Mutating a minibinder against DltE

The target is the putative oxidoreductase DltE from Pseudomonadota: MNFKGKIVLITGGASGIGAALAQRLKREGSTVIICGRDVNKLAAAAVKIGVTGYRCDVSDPEDCRTLIDMVGSEFGGLDMLVNCAGILLQYDMARVSDGMEKIRAEIETNAIAPVNLTYLALPLLKKSKAPTIVFVSSGLAYAAFAPTPVYSGTKALIHHVAQCLRHQFKSIGIRVFELLPPVTDTPLAADMNAAAFRKSPPEDVVDDLIKAMRAGKYEVPSGQSKQLRLMSRLAPRFLFDRMATALERK

The starting binder is: MTKEEILEYYVENEEEIIKIPEDPYEKEMYEQYKKMNKEELTDLLEEIIEIGEEAKPFMEQLKKVLKVLLKVFKEKGIDVEEVLEEIKNK

Co-folded model of the target and the binder:
């Protein structure tokens, strides 16, 4: 896959994996647009990386329509959509305050938004010679983590959606990749084996995605997500039970 | 684990592989694997090979899983060496 001259839209591009990918694709010769809802963080990231920033709250369907319309009118097309925006909330369902608001926020941002944006972007993507969609899910798509019940569910949802759309979009030439990053900012690594749950730098995760896209590998577990994929197939109940009590063991 | 390491384990540890699992999680894995056909069992073995060196931090746990998996191969009369020859390395 060649990135030179490609028009790329990255949600959640102001930080983390999204920002690292924006920087990498900029260096590879892509025209990159990043979006996010915090205008100050977005502007700072856009200047630092040297890319275009557009304010968009992906949980708001009208913001998504405006974003896609502006990409079409200002840039003339879209070659790659990267659905990287997400939020992670850890809580006990029986104890959480404002639970309905938190539930809605995670589902709208992590699950509804990437599917909506994909749908809205289809007219632009169909005009590309090599259209690509990237869903950034998580290693938690392979194995639920009890302390993050809704987050885990949203990533499993996106995992299945990516599989289905990969099949459906073959006939219209749109490639669908899924990047499954390791869970880096959870207490999980502190209790289970620090070596096995070592944090991956965002640049290493981006390198895994770029290599996979060049090799035509559509499902891209990165770092410790590879161990989650393996264990979820070999011993799913053991893995779940081990992870569910990871914060309680010492 | 490489194909060579798996075959060596299989040949050198027959007595451990034949033993009925006593650990509750190994028992559950055993019941799960017994329901699988040859193609499904081969897929699991291929996954173990594919992860390669990344399995080192989990090697002790992976050996327990491999023991149960290879027990089921033996019980079903599946030729482990033949299957390993058919699996391509990455």
């Amino acid at each position: 896959m060649n990135f030179k001259g490609k028009i790329v839209l990255i949600t959640g591009g102001a930080s983390g994996i999204g920002a690292a990918l924006a920087q990498r694709l900029k260096r590879e010769g892509s025209t990159v647009i990043i979006c996010g809802r915090d205008v100050n963080k977005l502007a700072a990231a856009a200047v630092k990386i040297g890319v275009t920033g557009y304010r968009c709250d992906v949980s708001d369907p009208e913001d998504c329509r405006t974003l896609i319309d502006m990409v079409g009118s200002e840039f003339g097309g879209l070659d790659m959509l990267v659905n990287c925006a997400g939020i992670l909330l850890q809580y006990d369902m029986a104890r959480v305050s404002d639970g309905m608001e938190k539930i809605r926020a995670e589902i709208e941002t992590n699950a509804i938004a990437p599917v909506n944006l994909t749908y809205l972007a289809l007219p632009l993507l169909k005009k590309s010679k090599a259209p690509t969609i990237v869903f950034v899910s998580s290693g938690l798509a392979y194995a639920a983590f009890a302390p993050t019940p809704v987050y885990s569910g949203t990533k499993a949802l996106i995992h299945h959606v990516a599989q289905c759309l990969r099949h459906q979009f073959k006939s219209i030439g749109i490639r669908v990749f899924e990047l499954l990053p390791p869970v880096t900012d959870t207490p999980l690594a502190a209790d289970m084996n620090a070596a096995a749950f070592r944090k991956s730098p965002p640049e290493d995760v981006v390198d895994d995605l770029i290599k996979a896209m060049r090799a035509g590998k559509y499902e891209v577990p990165s770092g410790q997500s590879k161990q989650l994929r393996l264990m979820s197939r070999l011993a799913p109940r053991f893995l779940f039970d081990r992870m569910a009590t990871a914060l309680e063991r010492k | 684990m490489t194909k060579e390491e798996i075959l060596e384990y299989y040949v050198e540890n027959e007595e451990e592989i034949i033993k009925i699992p006593e650990d509750p999680y190994e028992k559950e894995m055993y019941e799960q694997y017994k329901k699988m056909n040859k193609e499904e069992l081969t897929d699991l073995l291929e996954e173990i090979i594919e992860i390669g060196e990344e399995a080192k931090p989990f090697m002790e746990q992976l050996k327990k899983v491999l023991k149960v998996l290879l027990k089921v191969f033996k019980e079903k009369g599946i030729d482990v060496e033949e299957v390993l020859e058919e699996i391509k390395n990455k």

All structures and binding outcomes here are computed predictions, not measurements.

What does p.Gln32Arg do, given that binder Gln32 only grazes target Arg233, Leu234 and Pro236? It is expected to help, and this variant becomes the current lead. Arg32 hydrogen-bonds to the target backbone at Arg233 and Leu234 and rests against Pro236, probably thanks to its longer reach and extra donors.

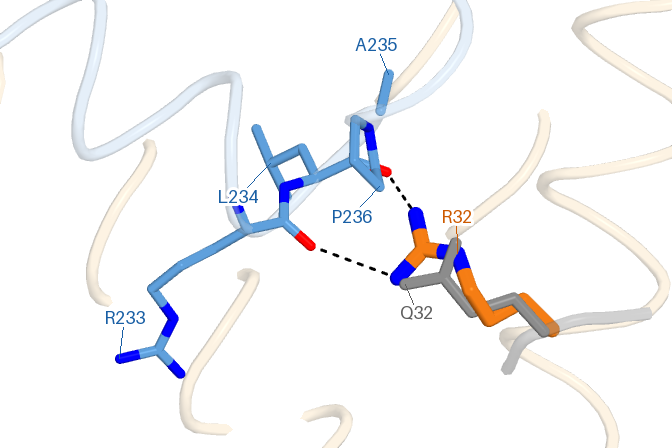
Binder p.Gln32Arg beside target Arg233, Leu234 and Pro236, with the old side chain gray, the new one orange and the target's residues blue. Only one of the repeated predictions is pictured each time, with dashes for its possible hydrogen bonds; a bond that most other predictions lack is treated as absent in the text.

In binder helix 3, Leu44 touches target Arg233 and Leu234, while Glu54 makes a salt bridge to target Lys226 and a backbone hydrogen bond to Gln227. How does p.Leu44Met/p.Glu54Leu fare? It is a predicted loss and is dropped. Met44 retains only target Leu234, and Leu54 lies against target Gln227. Losing the charge pair may be the cost, though neither mutation is tested alone.

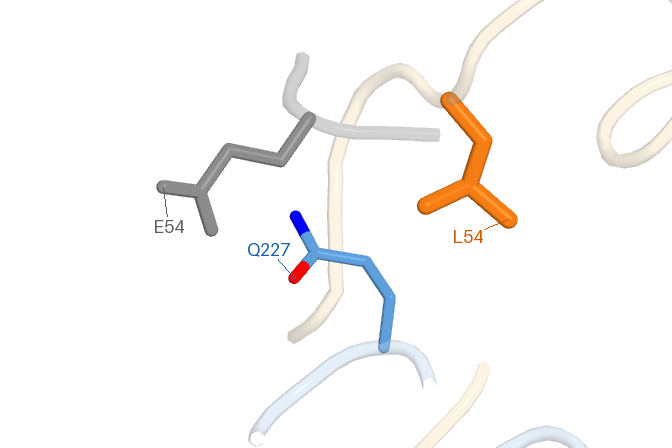
Binder p.Glu54Leu beside target Gln227, with the old binder overlaid on the new pose.

What if those same residues change by p.Leu44Tyr/p.Glu54Asp? This variant is superior by the score, and both mutations are kept. Tyr44 spans target Leu230, Arg233 and Leu234, while Asp54 pairs with target Lys226 and touches Gly223. A broader side chain together with a preserved charge plausibly explains it.

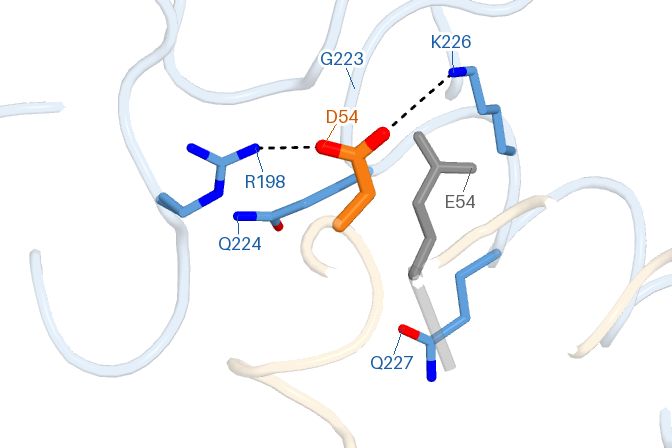
Binder p.Glu54Asp near target Gly223, Lys226 and Gln227.

Binder Tyr33 touches target Leu234 and hydrogen-bonds to its backbone, Ile51 meets target Lys226, Gln227 and Leu230, and Lys64 meets target Phe238. What follows from p.Tyr33Gln/p.Ile51Tyr/p.Lys64Gln? The variant is expected to be a much weaker binder and is discarded. Gln33 loses the hydrogen bond, Gln64 disengages, and Tyr51 bonds to the backbone of target Lys226. The pose shifts and binder Tyr25 leaves target Arg237 and Asp241, so the damage probably has several sources.

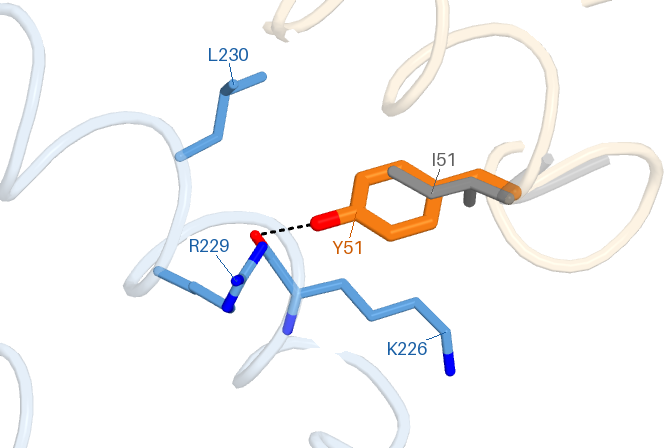
Binder p.Ile51Tyr near target Lys226, Arg229 and Leu230, with the old binder overlaid on the new pose.

How does p.Ile20Val/p.Glu28Asp compare, when binder loop residue Ile20 has no steady contact and Glu28 forms a salt bridge with target Arg237? It is inferior by the score, so the current lead stands. Asp28 hardly reaches that arginine, suggesting that the shorter acid cannot hold the bridge in this pose.

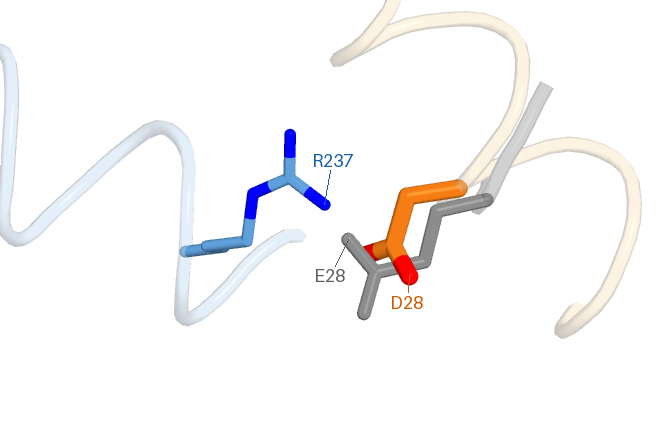
Binder p.Glu28Asp beside target Arg237.

Binder Ile48 rests on target Leu230, and Lys64 on target Phe238. What is the effect of p.Ile48Gln/p.Lys64Leu? It brings a large predicted loss and is rejected. The variant cannot be placed reliably on the target, so there are no contacts to explain the result.

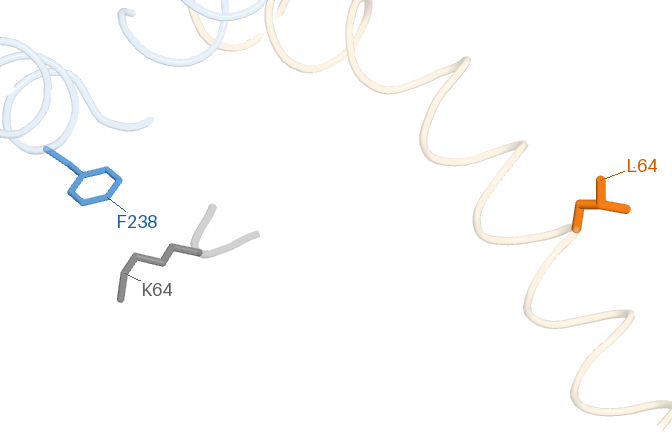
Binder p.Lys64Leu near target Phe238, with the variant overlaid on the earlier design's pose.

What happens when p.Glu47Asp shortens a binder acid that pairs with target Arg229 and touches Leu230? A predicted gain makes this the current lead. Asp47 pairs with target Arg233 in a shifted pose, where binder Arg32 and Tyr44 gain hydrogen bonds to the target backbone. These may outweigh losses that include binder Glu28's salt bridge.

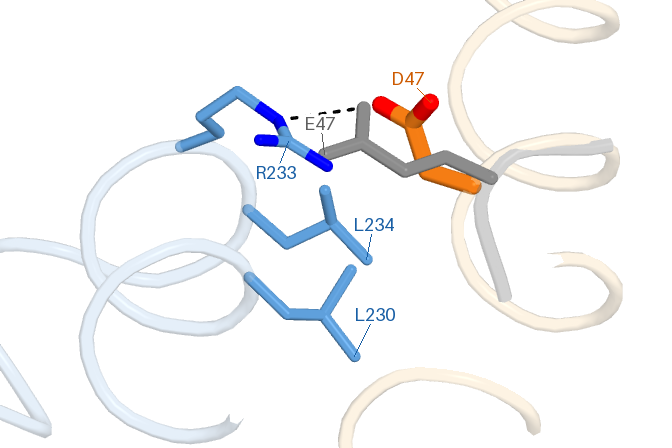
Binder p.Glu47Asp near target Leu230, Arg233 and Leu234, with the old binder overlaid on the new pose.

Binder Arg32 now bonds to the backbone of target Leu234. Binder Ile51 and Phe58 both touch target Gln227 and Leu230, and Phe58 also meets target Met231. Where does p.Arg32Lys/p.Ile51Val/p.Phe58Tyr land? It is far inferior by the score and is set aside. Lys32 bonds to the backbone of target Arg233, Val51 keeps only target Leu230, and Tyr58 meets target Gln224 and Gln227. The ring's departure from nonpolar partners may contribute, but no mutation is isolated.

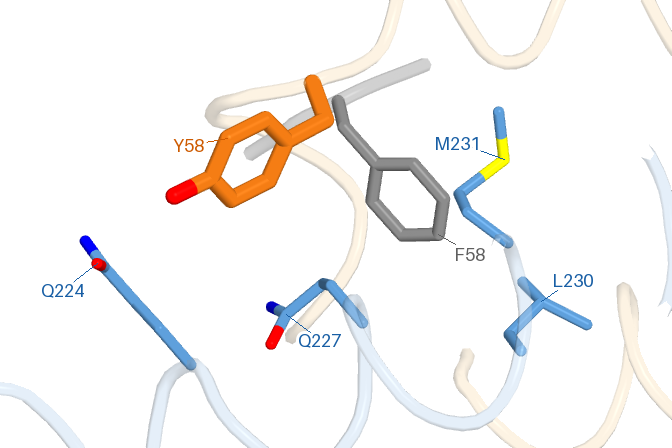
Binder p.Phe58Tyr among target Gln224, Gln227, Leu230 and Met231.

What about p.Glu28Asp/p.Ile51Asn/p.Leu70Phe, with binder Glu28 against target Arg237, Ile51 against target Gln227 and Leu230, and binder Leu70 lacking steady contact? The variant is expected to be a stronger binder, and all three mutations carry forward. Asp28 still touches target Arg237, Asn51 makes little contact and Phe70 none that lasts. The pose shifts, adding salt bridges from binder Asp43 to target Arg233 and from binder Asp47 to target Arg229, while binder Asp54 loses its own. The benefit may therefore be indirect, and no single mutation can be credited.

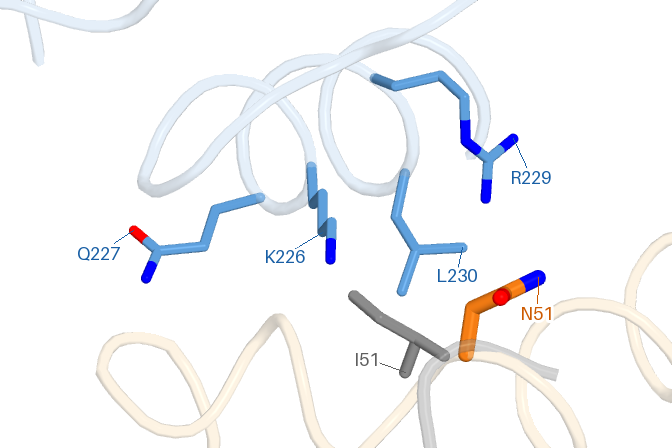
Binder p.Ile51Asn near target Gln227, Arg229 and Leu230.

Binder Asp28 touches target Arg237, and Gly52 skims target Leu230. What does p.Asp28Gln/p.Gly52Gln bring? The score is essentially unchanged, and the current lead stays. Gln28 keeps the arginine contact and Gln52 finds no steady partner, suggesting that position 28 needs no charge in this pose.

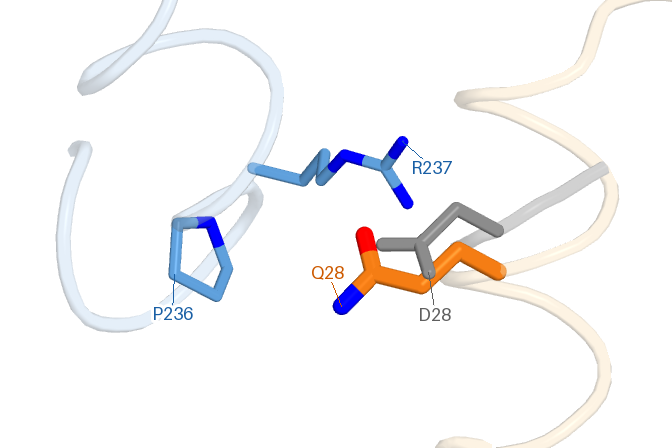
Binder p.Asp28Gln beside target Pro236 and Arg237.

With binder Arg32 now resting on target Pro236, how does p.Arg32Val perform? It is expected to hurt and is not kept. Valine makes no lasting contact, and binder Tyr44 loses its bond to the target backbone. Reach seems to matter here, and valine also suits helices less well.

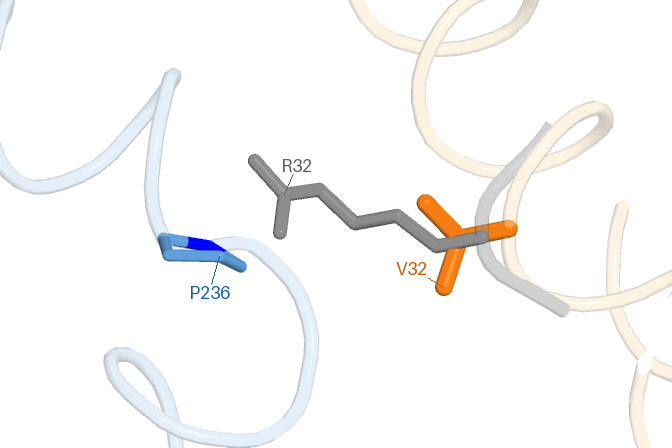
Binder p.Arg32Val beside target Pro236.

Binder Asp47 bridges target Arg229 and Arg233 and touches Leu230. What comes of p.Asp47Leu? A weaker binder is expected, so aspartate stays. Leucine leans on target Arg233 but cannot pair with either charge, and binder Asp43 loses its bridge too. These arginines appear to prefer an acidic partner.

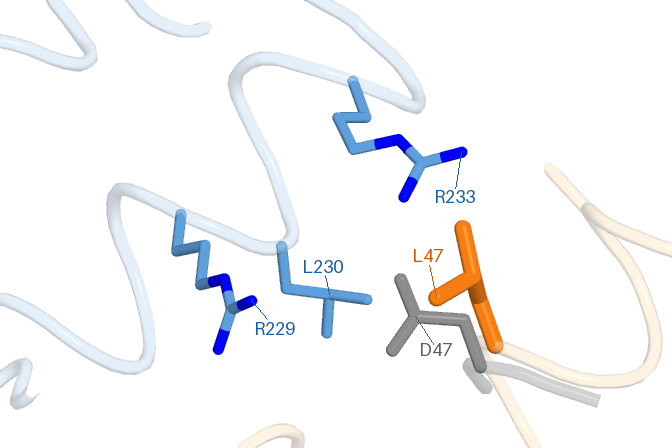
Binder p.Asp47Leu near target Arg229, Leu230 and Arg233.

How does p.Asp43Tyr/p.Asn51Asp turn out, where binder Asp43 pairs with target Arg233 and Asn51 brushes target Arg229 and Leu230? The predicted loss is large, and neither mutation is retained. Tyr43 has no steady contact, Asp51 remains marginal, and binder Asp47 lets go of target Arg229 and Leu230. The new acid apparently cannot compensate for the disrupted charge network.

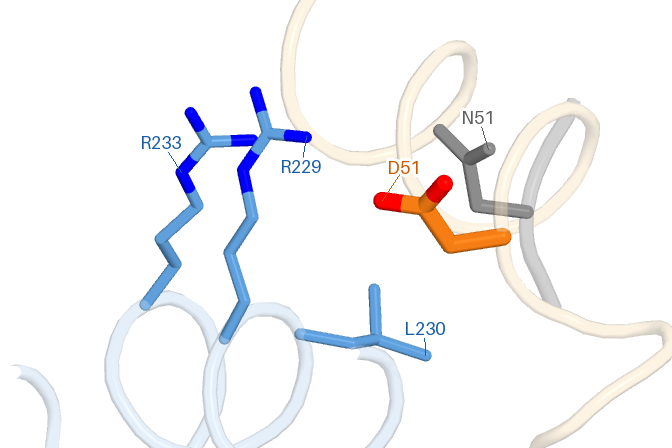
Binder p.Asn51Asp near target Arg229, Leu230 and Arg233.

What if p.Asp47Glu lengthens the binder acid that engages target Arg229, Leu230 and Arg233? The variant is inferior by the score and is dropped. Glu47 keeps all those contacts, but binder Asp43 loses its salt bridge and Ala55 leaves target Met231. The extra length may disturb the neighboring fit.

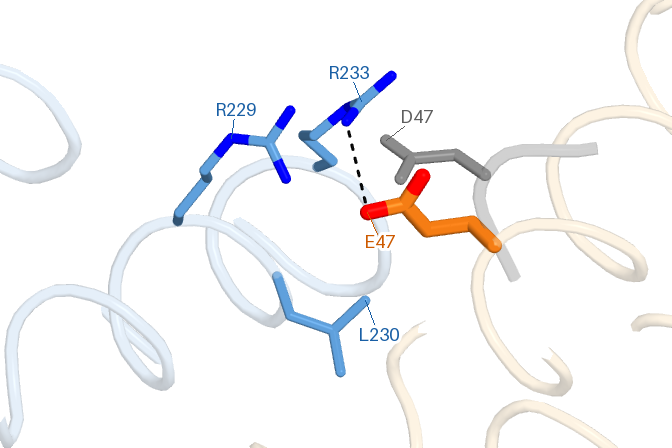
Binder p.Asp47Glu near target Arg229, Leu230 and Arg233.

Neither binder Glu22, in a loop, nor Pro24, in helix 2, steadily touches the target. What does p.Glu22Asn/p.Pro24Glu do? It is predicted to be about neutral and is not adopted. Asn22 stays unengaged, while Glu24 pairs with target Arg237 but sits near target Asp241, so attraction and repulsion may cancel.

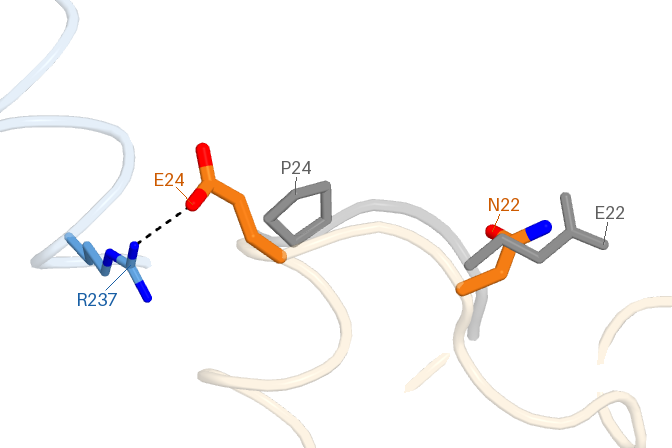
Binder p.Glu22Asn/p.Pro24Glu with target Arg237.

Binder Tyr25 lies against target Arg237, Phe238 and Asp241, hydrogen-bonding to the aspartate, and binder Asp28 touches the same arginine. How does p.Tyr25Asn/p.Asp28Glu compare? The pair is expected to hurt, leaving the current lead in place. Asn25 loses target Asp241, Glu28 only grazes target Arg237, and binder Phe58 leaves target Phe238. Losing tyrosine's reach is a plausible cause, though the mutations are not separated.

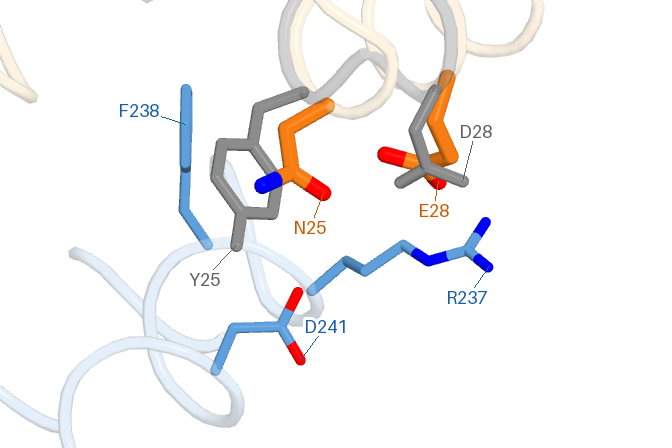
Binder p.Tyr25Asn/p.Asp28Glu near target Arg237, Phe238 and Asp241.

The best design overall carries p.Glu28Asp/p.Gln32Arg/p.Leu44Tyr/p.Glu47Asp/p.Ile51Asn/p.Glu54Asp/p.Leu70Phe. It is far superior to the start by the score, and its interface is confidently predicted.

Its sequence is: MTKEEILEYYVENEEEIIKIPEDPYEKDMYERYKKMNKEELTDYLEDIIENGEDAKPFMEQLKKVLKVLFKVFKEKGIDVEEVLEEIKNK

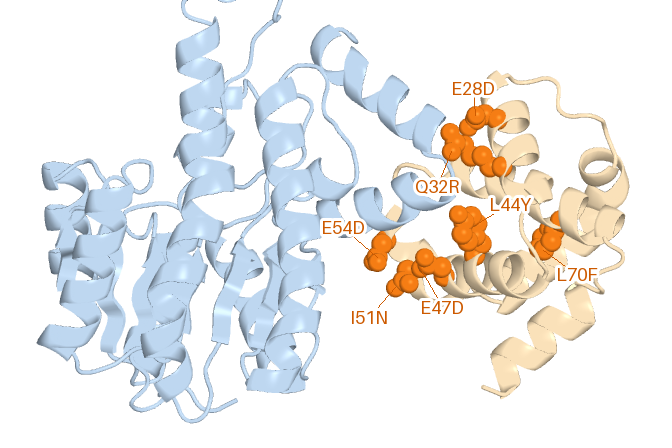
The whole final complex, with the target pale blue, the binder pale orange and side chains that differ from the start as orange spheres.

The predictions favor a binder that covers the nonpolar residues of the target's largely helical stretch from Lys226 to Asp241 and offers acids to Arg229 and Arg233. Binder Asp43 and Asp47 supply those charges, with aspartate preferred at 47 over glutamate or leucine. A long side chain suits binder position 32, where arginine is favored over glutamine and valine. Binder tyrosines 25, 33 and 44 provide hydrogen bonds to target Asp241 and the target backbone. Nonpolar binder residues Ile48 and Val65 cover target Leu234, while Ala55 meets target Met231, and Phe58 and Gln61 span target Met231 and Phe238.

The predictions disfavor removing the acids at binder positions 43 and 47, and give no reward for adding one near target Asp241. They also caution against more polar replacements at binder positions 25, 33, 48 and 58, although that evidence comes only from combined mutations. Binder position 51 makes little contact in the best design, so changes there are best judged by their modelled effect on the whole interface.